Designing a minibinder against a bacterial response regulatory domain-containing protein

The binder covers a surface of this response regulatory domain-containing protein where two loops and the tip of a strand lie between helices, mixing hydrophobic side chains, charges and exposed backbone.

Target sequence: MCRVLVIDDEEDVRVALQRRLAREGHKVSTEGTEAQALETISASEPPFDIVLTDMLMENSDSGLNILKAVVSRDIFTEVIVLTAYGNVANAVECMKHGAFDYVEKNVPGVDVYELIVLKVDQAMEQRRSTTQTVRKLEELRRNVDKSKRKK

Starting binder, a 72-residue helical miniprotein: MSDELVERYVRVLLEKLAGEESLRRALKRFIAVFRSTEDPEEKERMKRRFKERADEIFGIFARELREIERSE

A model of the two together, with the target as the first chain:
């Protein structure tokens, strides 16, 4: 279970993703515009675990703007980019900036919602591995601090 | 905290985190976004958040990080 933000300007897409991911036990929030999404990301507490964002909305670089806002809010949040079938070049730019992965929408013969569920599971595993490392480092620091106090 | 100090902190952390690929990836995307951020207020918020995280999470490397600060 994780906190997921879905950002897409098509209401049918937002509703379908929210229902599909909620069935997996995730807590899903949605936003329909870049401006609303940026505000929601900045104000999030705790930050979202995973953000799914359409690459193109009101602006041709909305997905990149979302990615940058997510990273600025929390370096551990994973971003998955949704891109139009046949338009991988924009997704590659997001990957250069550290998006976890991308998914092409509307690929013939592909159940995009099942693919998205798979990508979310993969991103959760990446995030879990990172947070486990952070917890180990925090534990090591506390043990050093305790040793200094006794001395 | 200067932009250059952030760059040097990330470099040192990446050297110390060899083998921790998930955390290294997070640091690499942070620095990529940091370099591309032009809004001065947002850049200052990023530096503040980064410093707090570095002190909390990477404090075991505190000696090396303080050495970087003194060499400025």
């Amino acid at each position: 279970m994780c906190r997921v933000l879905v950002i897409d300007d098509e209401e049918d897409v937002r509703v379908a993703l929210q229902r599909r991911l909620a069935r997996e036990g995730h807590k899903v929030s949605t936003e329909g515009t870049e401006a609303q999404a940026l505000e929601t990301i900045s104000a999030s507490e705790p930050p979202f675990d995973i953000v799914l964002t359409d690459m193109l909305m009101e602006n041709s670089d909305s997905g990149l703007n979302i990615l940058k806002a997510v990273v600025s809010r929390d370096i551990f949040t994973e971003v998955i980019v949704l891109t139009a079938y046949g338009n991988v070049a924009n997704a590659v730019e997001c990957m250069k900036h550290g998006a976890f992965d991308y998914v092409e929408k509307n690929v013939p013969g592909v159940d995009v919602y099942e693919l998205i569920v798979l990508k979310v599971d993969q991103a959760m595993e990446q995030r879990r591995s990172t947070t486990q490392t952070v917890r180990k480092l925090e534990e090591l620091r506390r043990n050093v601090d305790k040793s200094k106090r006794k001395k | 905290m200067s932009d250059e100090l952030v760059e040097r902190y990330v470099r040192v952390l990446l050297e110390k985190l060899a083998g921790e690929e998930s955390l290294r990836r997070a640091l690499k995307r942070f620095i990529a976004v940091f370099r591309s951020t032009e809004d001065p207020e947002e850049k200052e918020r990023m530096k503040r958040r980064f410093k707090e995280r570095a002190d909390e999470i990477f404090g075991i490397f505190a000696r090396e990080l303080r050495e970087i600060e003194r060499s400025e």

All structures and binding effects here are computed estimates that only experiments could confirm. Each round makes its swaps in the binder and is compared with the baseline, the best design so far.

Round 1. Q: What does E20→R + R29→H + M46→R do? A: It is predicted to impair binding severely. No reliable pose emerges, so the new contacts are unknown. In the baseline, binder R29 pairs with target E78 and hydrogen-bonds to the backbone of target I75, T77 and G98. Histidine probably cannot span that network, though the swaps also disturb contacts with target T133 and S72.

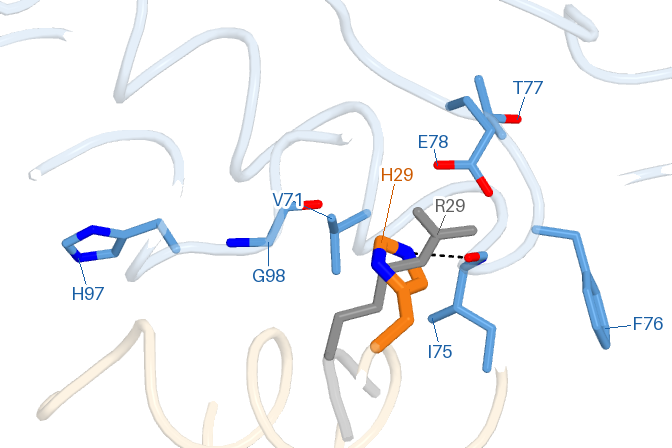
R29→H beside target I75, T77, E78 and G98, with the old side chain gray, the new one orange and target residues blue. In every panel, a dashed line is a polar contact in that particular model; a bond that most other predictions lack is treated as absent in the text.

Round 2. Q: How does R29→Q + G59→Q fare? A: Predicted affinity decreases sharply, and the complex cannot be modelled with confidence. Glutamine can hydrogen-bond but lacks arginine's charge for target E78. Binder G59 only grazes target R141, yet replacing a loop glycine could also strain the backbone.

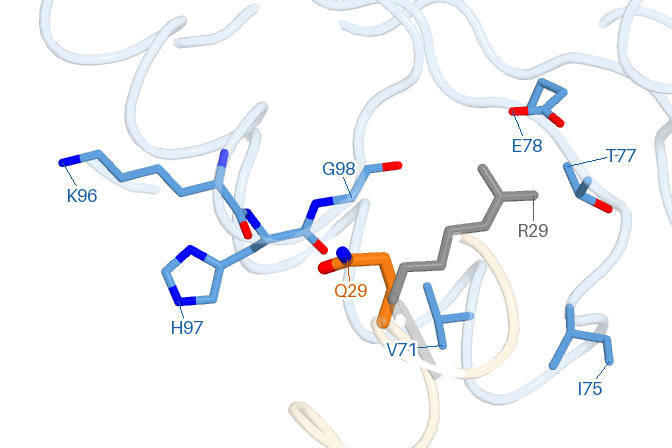
R29→Q with target V71, I75, E78 and G98.

Round 3. Q: What about R25→Y + R29→A? A: The pair underperforms in silico, with no dependable pose. Both helix 2 arginines form salt bridges to target E78 in the baseline. Neither replacement is charged, which plausibly leaves that acid without a partner.

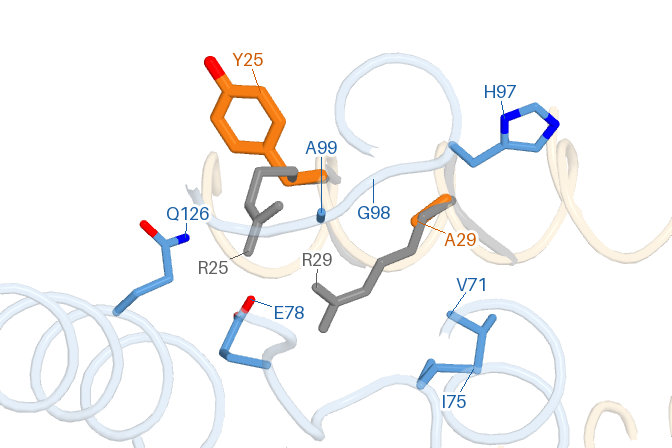
R25→Y + R29→A, overlaid on the baseline pose, near target E78 and G98.

Round 4. Q: What follows from L23→A + R49→Y? A: This is computed to be unfavorable, and the binder's placement is uncertain. Alanine trims a leucine that rests on target F76 and T130. Tyrosine removes a like charge near target R73, but also the arginine that hydrogen-bonds to the backbone of target S72. Either loss could matter.

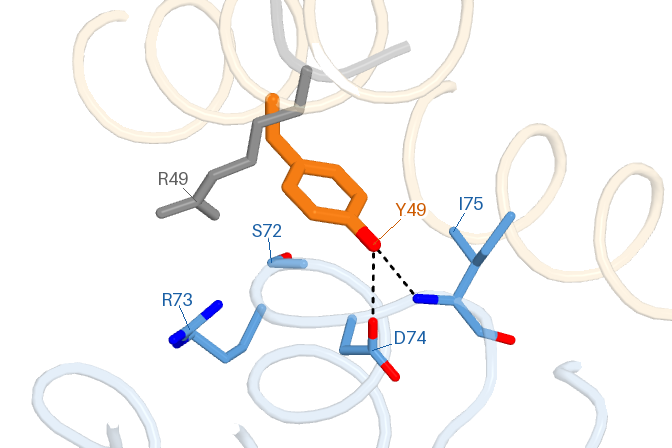
R49→Y near target S72 and R73.

Round 5. Q: What is the effect of A26→P, in helix 2? A: Predicted affinity increases, and P26 enters the baseline. Like alanine, proline sits against target I75 and F76. Binder S22 gains hydrogen bonds to target T130 and T133, while binder E20 and R29 each lose one. Proline often disrupts helices, but this near the helix start its ring may be tolerated and fit the hydrophobic patch more snugly.

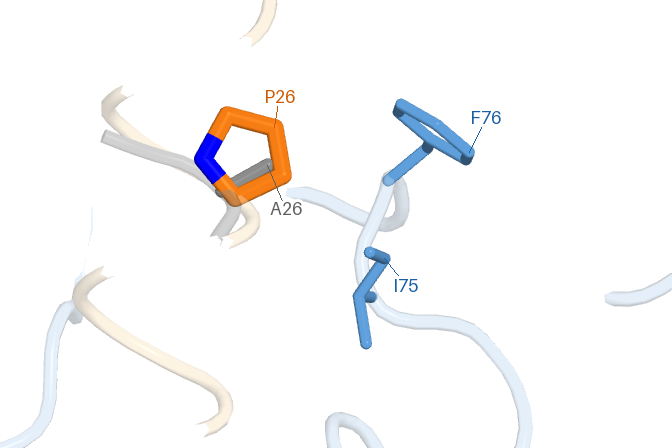
A26→P against target I75 and F76.

Round 6. Q: How does S22→N compare? A: Predicted binding is essentially unchanged, so serine stays. Asparagine keeps the hydrogen bonds to target T130 and T133 and adds others to target Q126 and S129. Such exposed bonds may gain little over those made with water.

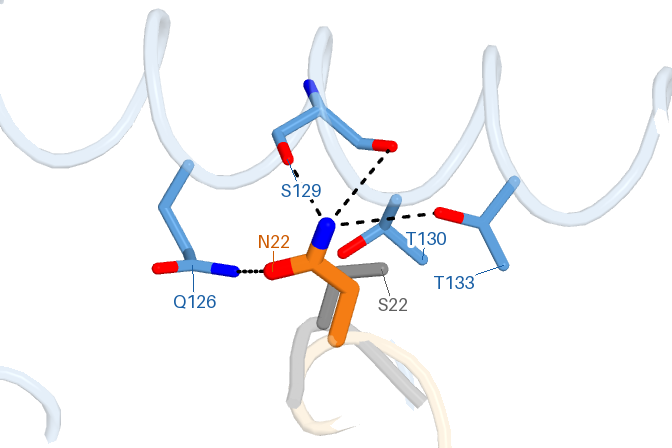
S22→N with target Q126, S129, T130 and T133.

Round 7. Q: What happens with V33→A? A: It is predicted to impair binding. Valine on helix 2 lies against target K68, V71 and H97, whereas alanine reaches only V71. Binder E42 also loses its hydrogen bond to target S72. The site appears to need more nonpolar bulk than a methyl group.

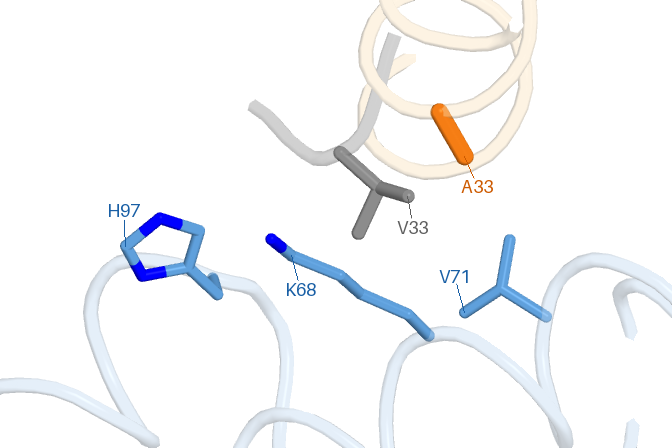
V33→A beside target K68, V71 and H97.

Round 8. Q: How about L23→V + R29→A + E42→F? A: It underperforms badly in silico. Binder A29 still touches target V71, but the E78 salt bridge and backbone hydrogen bonds vanish. Binder V23 no longer reaches target F76, and binder F42 trades a hydrogen bond to target S72 for packing. Losing arginine is a likely cause, though not an isolated one.

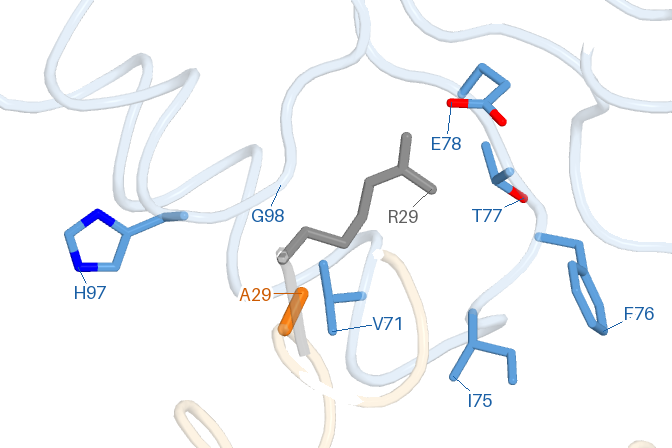
R29→A with target V71, I75, E78 and G98.

Round 9. Q: What comes of M46→A + I57→S, both in helix 3? A: The pair outperforms the baseline in silico and is carried forward. Alanine mostly withdraws from target S72, while serine still contacts target F76. Binder R29 regains its bond to the target T77 backbone, binder F30 reaches target V71, and binder R49 pairs with target E45. Although binder S22 and E42 lose contacts, the smaller side chains may let the helices settle better.

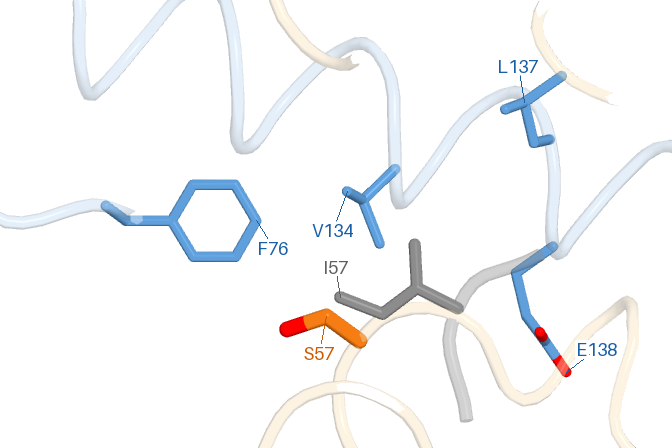
I57→S near target F76, V134 and L137.

Round 10. Q: Where does V12→L + S22→N + T37→L lead? A: It is predicted to improve binding and becomes the baseline. Binder S22 now only brushes the target, whereas asparagine hydrogen-bonds to target S129 and T133. Binder position 12 has no lasting target contact, and position 37 skims target S72 before and after. Since S22→N alone was neutral in round 6, the benefit may depend on the new background or on the leucines.

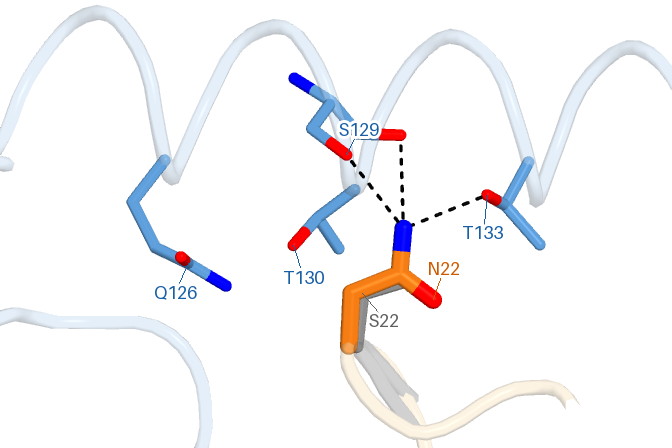
S22→N alongside target S129 and T133.

Round 11. Q: What does R53→K do in helix 3? A: Computed affinity holds steady, and arginine is retained. Lysine preserves both the salt bridge to target D74 and the packing on target I75 and F76. Either long, positive side chain seems to serve.

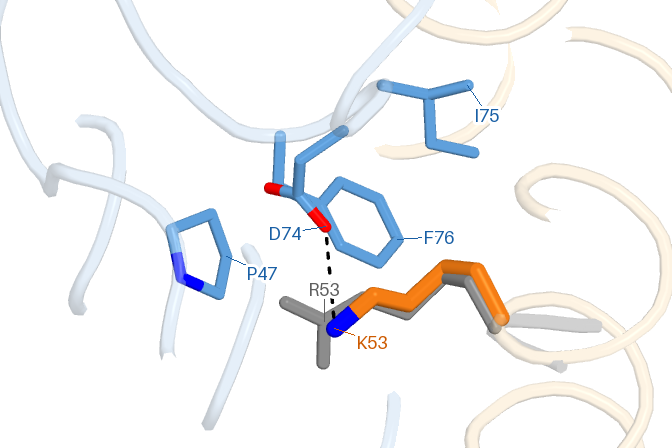
R53→K with target D74, I75 and F76.

Round 12. Q: And R53→F? A: Predicted affinity decreases. The ring still lies on target I75 and F76 but cannot pair with target D74, and binder R25 loses its bond to the target G98 backbone. Together with the lysine result, this suggests that positive charge matters here.

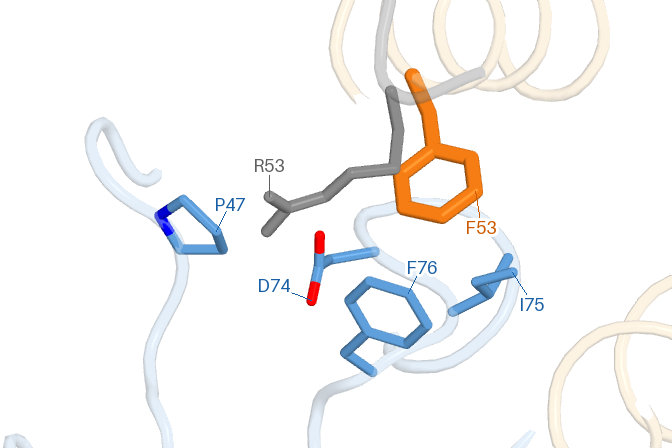
R53→F with target D74, I75 and F76.

Round 13. Q: How does L37→F + F58→R perform? A: It is computed to be strongly unfavorable. Binder F37 gains packing on target K68 and S72, but binder R58 gives up phenylalanine's contact with target F76 and finds no stable partner. The binder's R49 salt bridge to target E45 also breaks. Lost aromatic packing may be responsible, or the bulkier residue 37 may shift the binder.

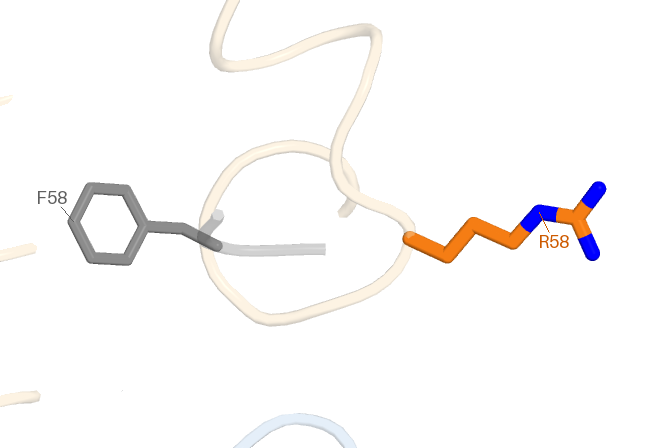
F58→R, with the baseline binder overlaid on the new pose and no target residue near enough to draw.

Round 14. Q: What results from N22→L + L27→W + V33→Q? A: Predicted affinity decreases steeply, with no trustworthy pose. Leucine cannot make asparagine's side-chain bonds to target S129 and T133, tryptophan adds bulk near target I75, and glutamine puts a polar group by target V71. Any of these helix 2 swaps could contribute.

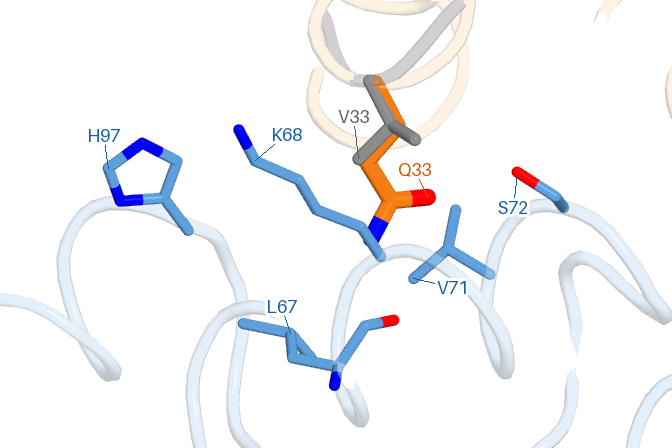
V33→Q, overlaid on the baseline pose, near target K68 and V71.

Round 15. Q: What about F30→L + L37→Q? A: The variant underperforms in silico by a wide margin. Binder L30 keeps target I75 but loses V71, and binder Q37 merely grazes target K68. Binder R25 loses its salt bridge to target E78, and binder L23 leaves target F76. The phenyl ring may help hold helix 2 in place, although neither swap is tested alone.

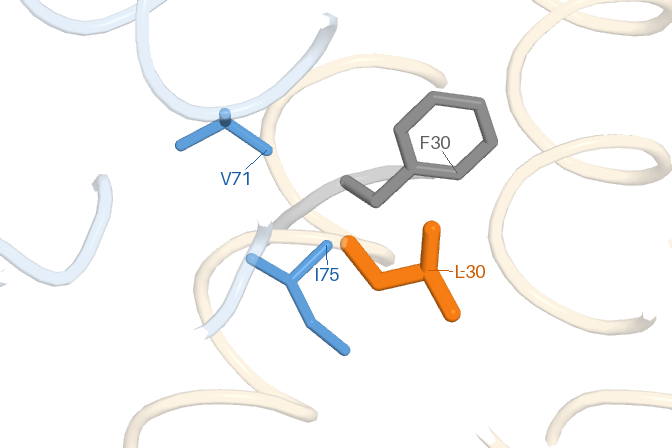
F30→L against target V71 and I75.

Round 16. Q: How does A32→K fare? A: It is computed to be about neutral and is not kept. Alanine makes no consistent target contact, while lysine extends from helix 2 to target H97. A flexible contact at the rim probably adds little.

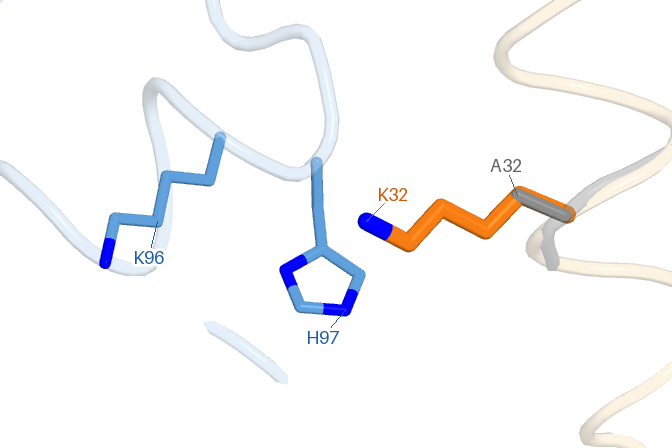
A32→K near target K96 and H97.

Round 17. Q: What does E20→S + R53→K + S57→Q do? A: It is predicted to impair binding. Binder S20 largely loses glutamate's packing on target T133, binder K53 keeps the bridge to target D74, and binder Q57 still meets target F76. Because R53→K alone was neutral, the other swaps are likelier causes, but these modest contact changes do not settle it.

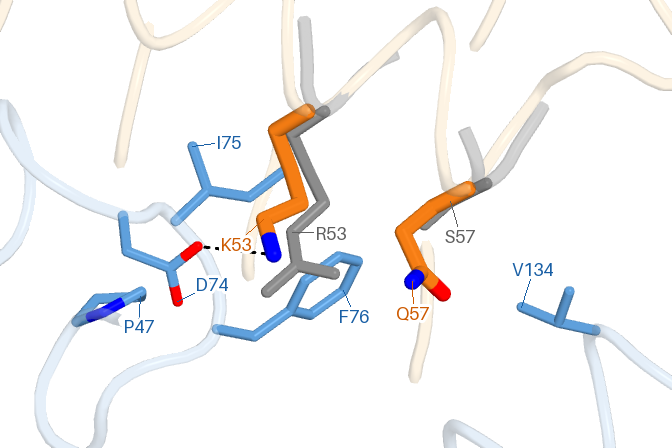
R53→K + S57→Q near target D74, I75 and F76.

The best design comes from round 10 and carries V12→L + S22→N + A26→P + T37→L + M46→A + I57→S. It far outperforms the start in silico, with a confidently modelled interface.

Final binder: MSDELVERYVRLLLEKLAGEENLRRPLKRFIAVFRSLEDPEEKERAKRRFKERADESFGIFARELREIERSE

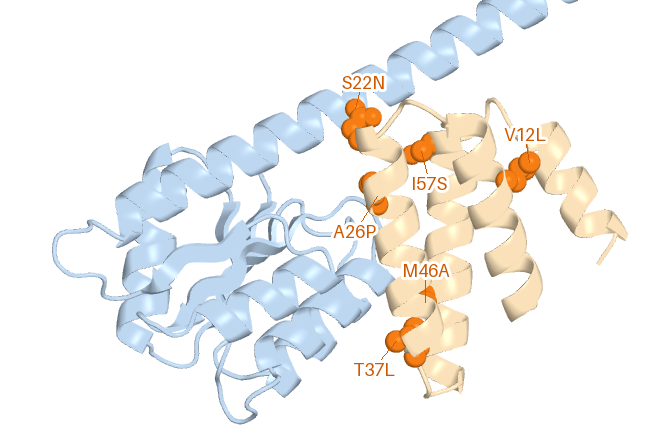
The final complex, with the target pale blue, the binder pale orange and side chains that differ from the start as orange spheres.

What does this target want? The predictions favor a hydrophobic center over target V71, I75 and F76, supplied by binder L23, P26, F30, V33 and F58. Single swaps support proline over alanine at 26 and valine over alanine at 33, while the others are tested only in combination.

Around that center, the predictions favor positive charges. Binder R25 and R29 meet target E78, and R29 also bonds to exposed backbone. Every variant lacking R29 does worse, though each carries other swaps. Binder position 53 suits arginine or lysine opposite target D74, and R49 pairs with target E45. Small residues at binder 46 and 57 are favored as a pair, and serine or asparagine at 22 suits the polar target S129 and T133.

The predictions argue against removing those charges, shrinking the central hydrophobic side chains or making them polar. Extra contacts at the rim do not by themselves raise predicted affinity.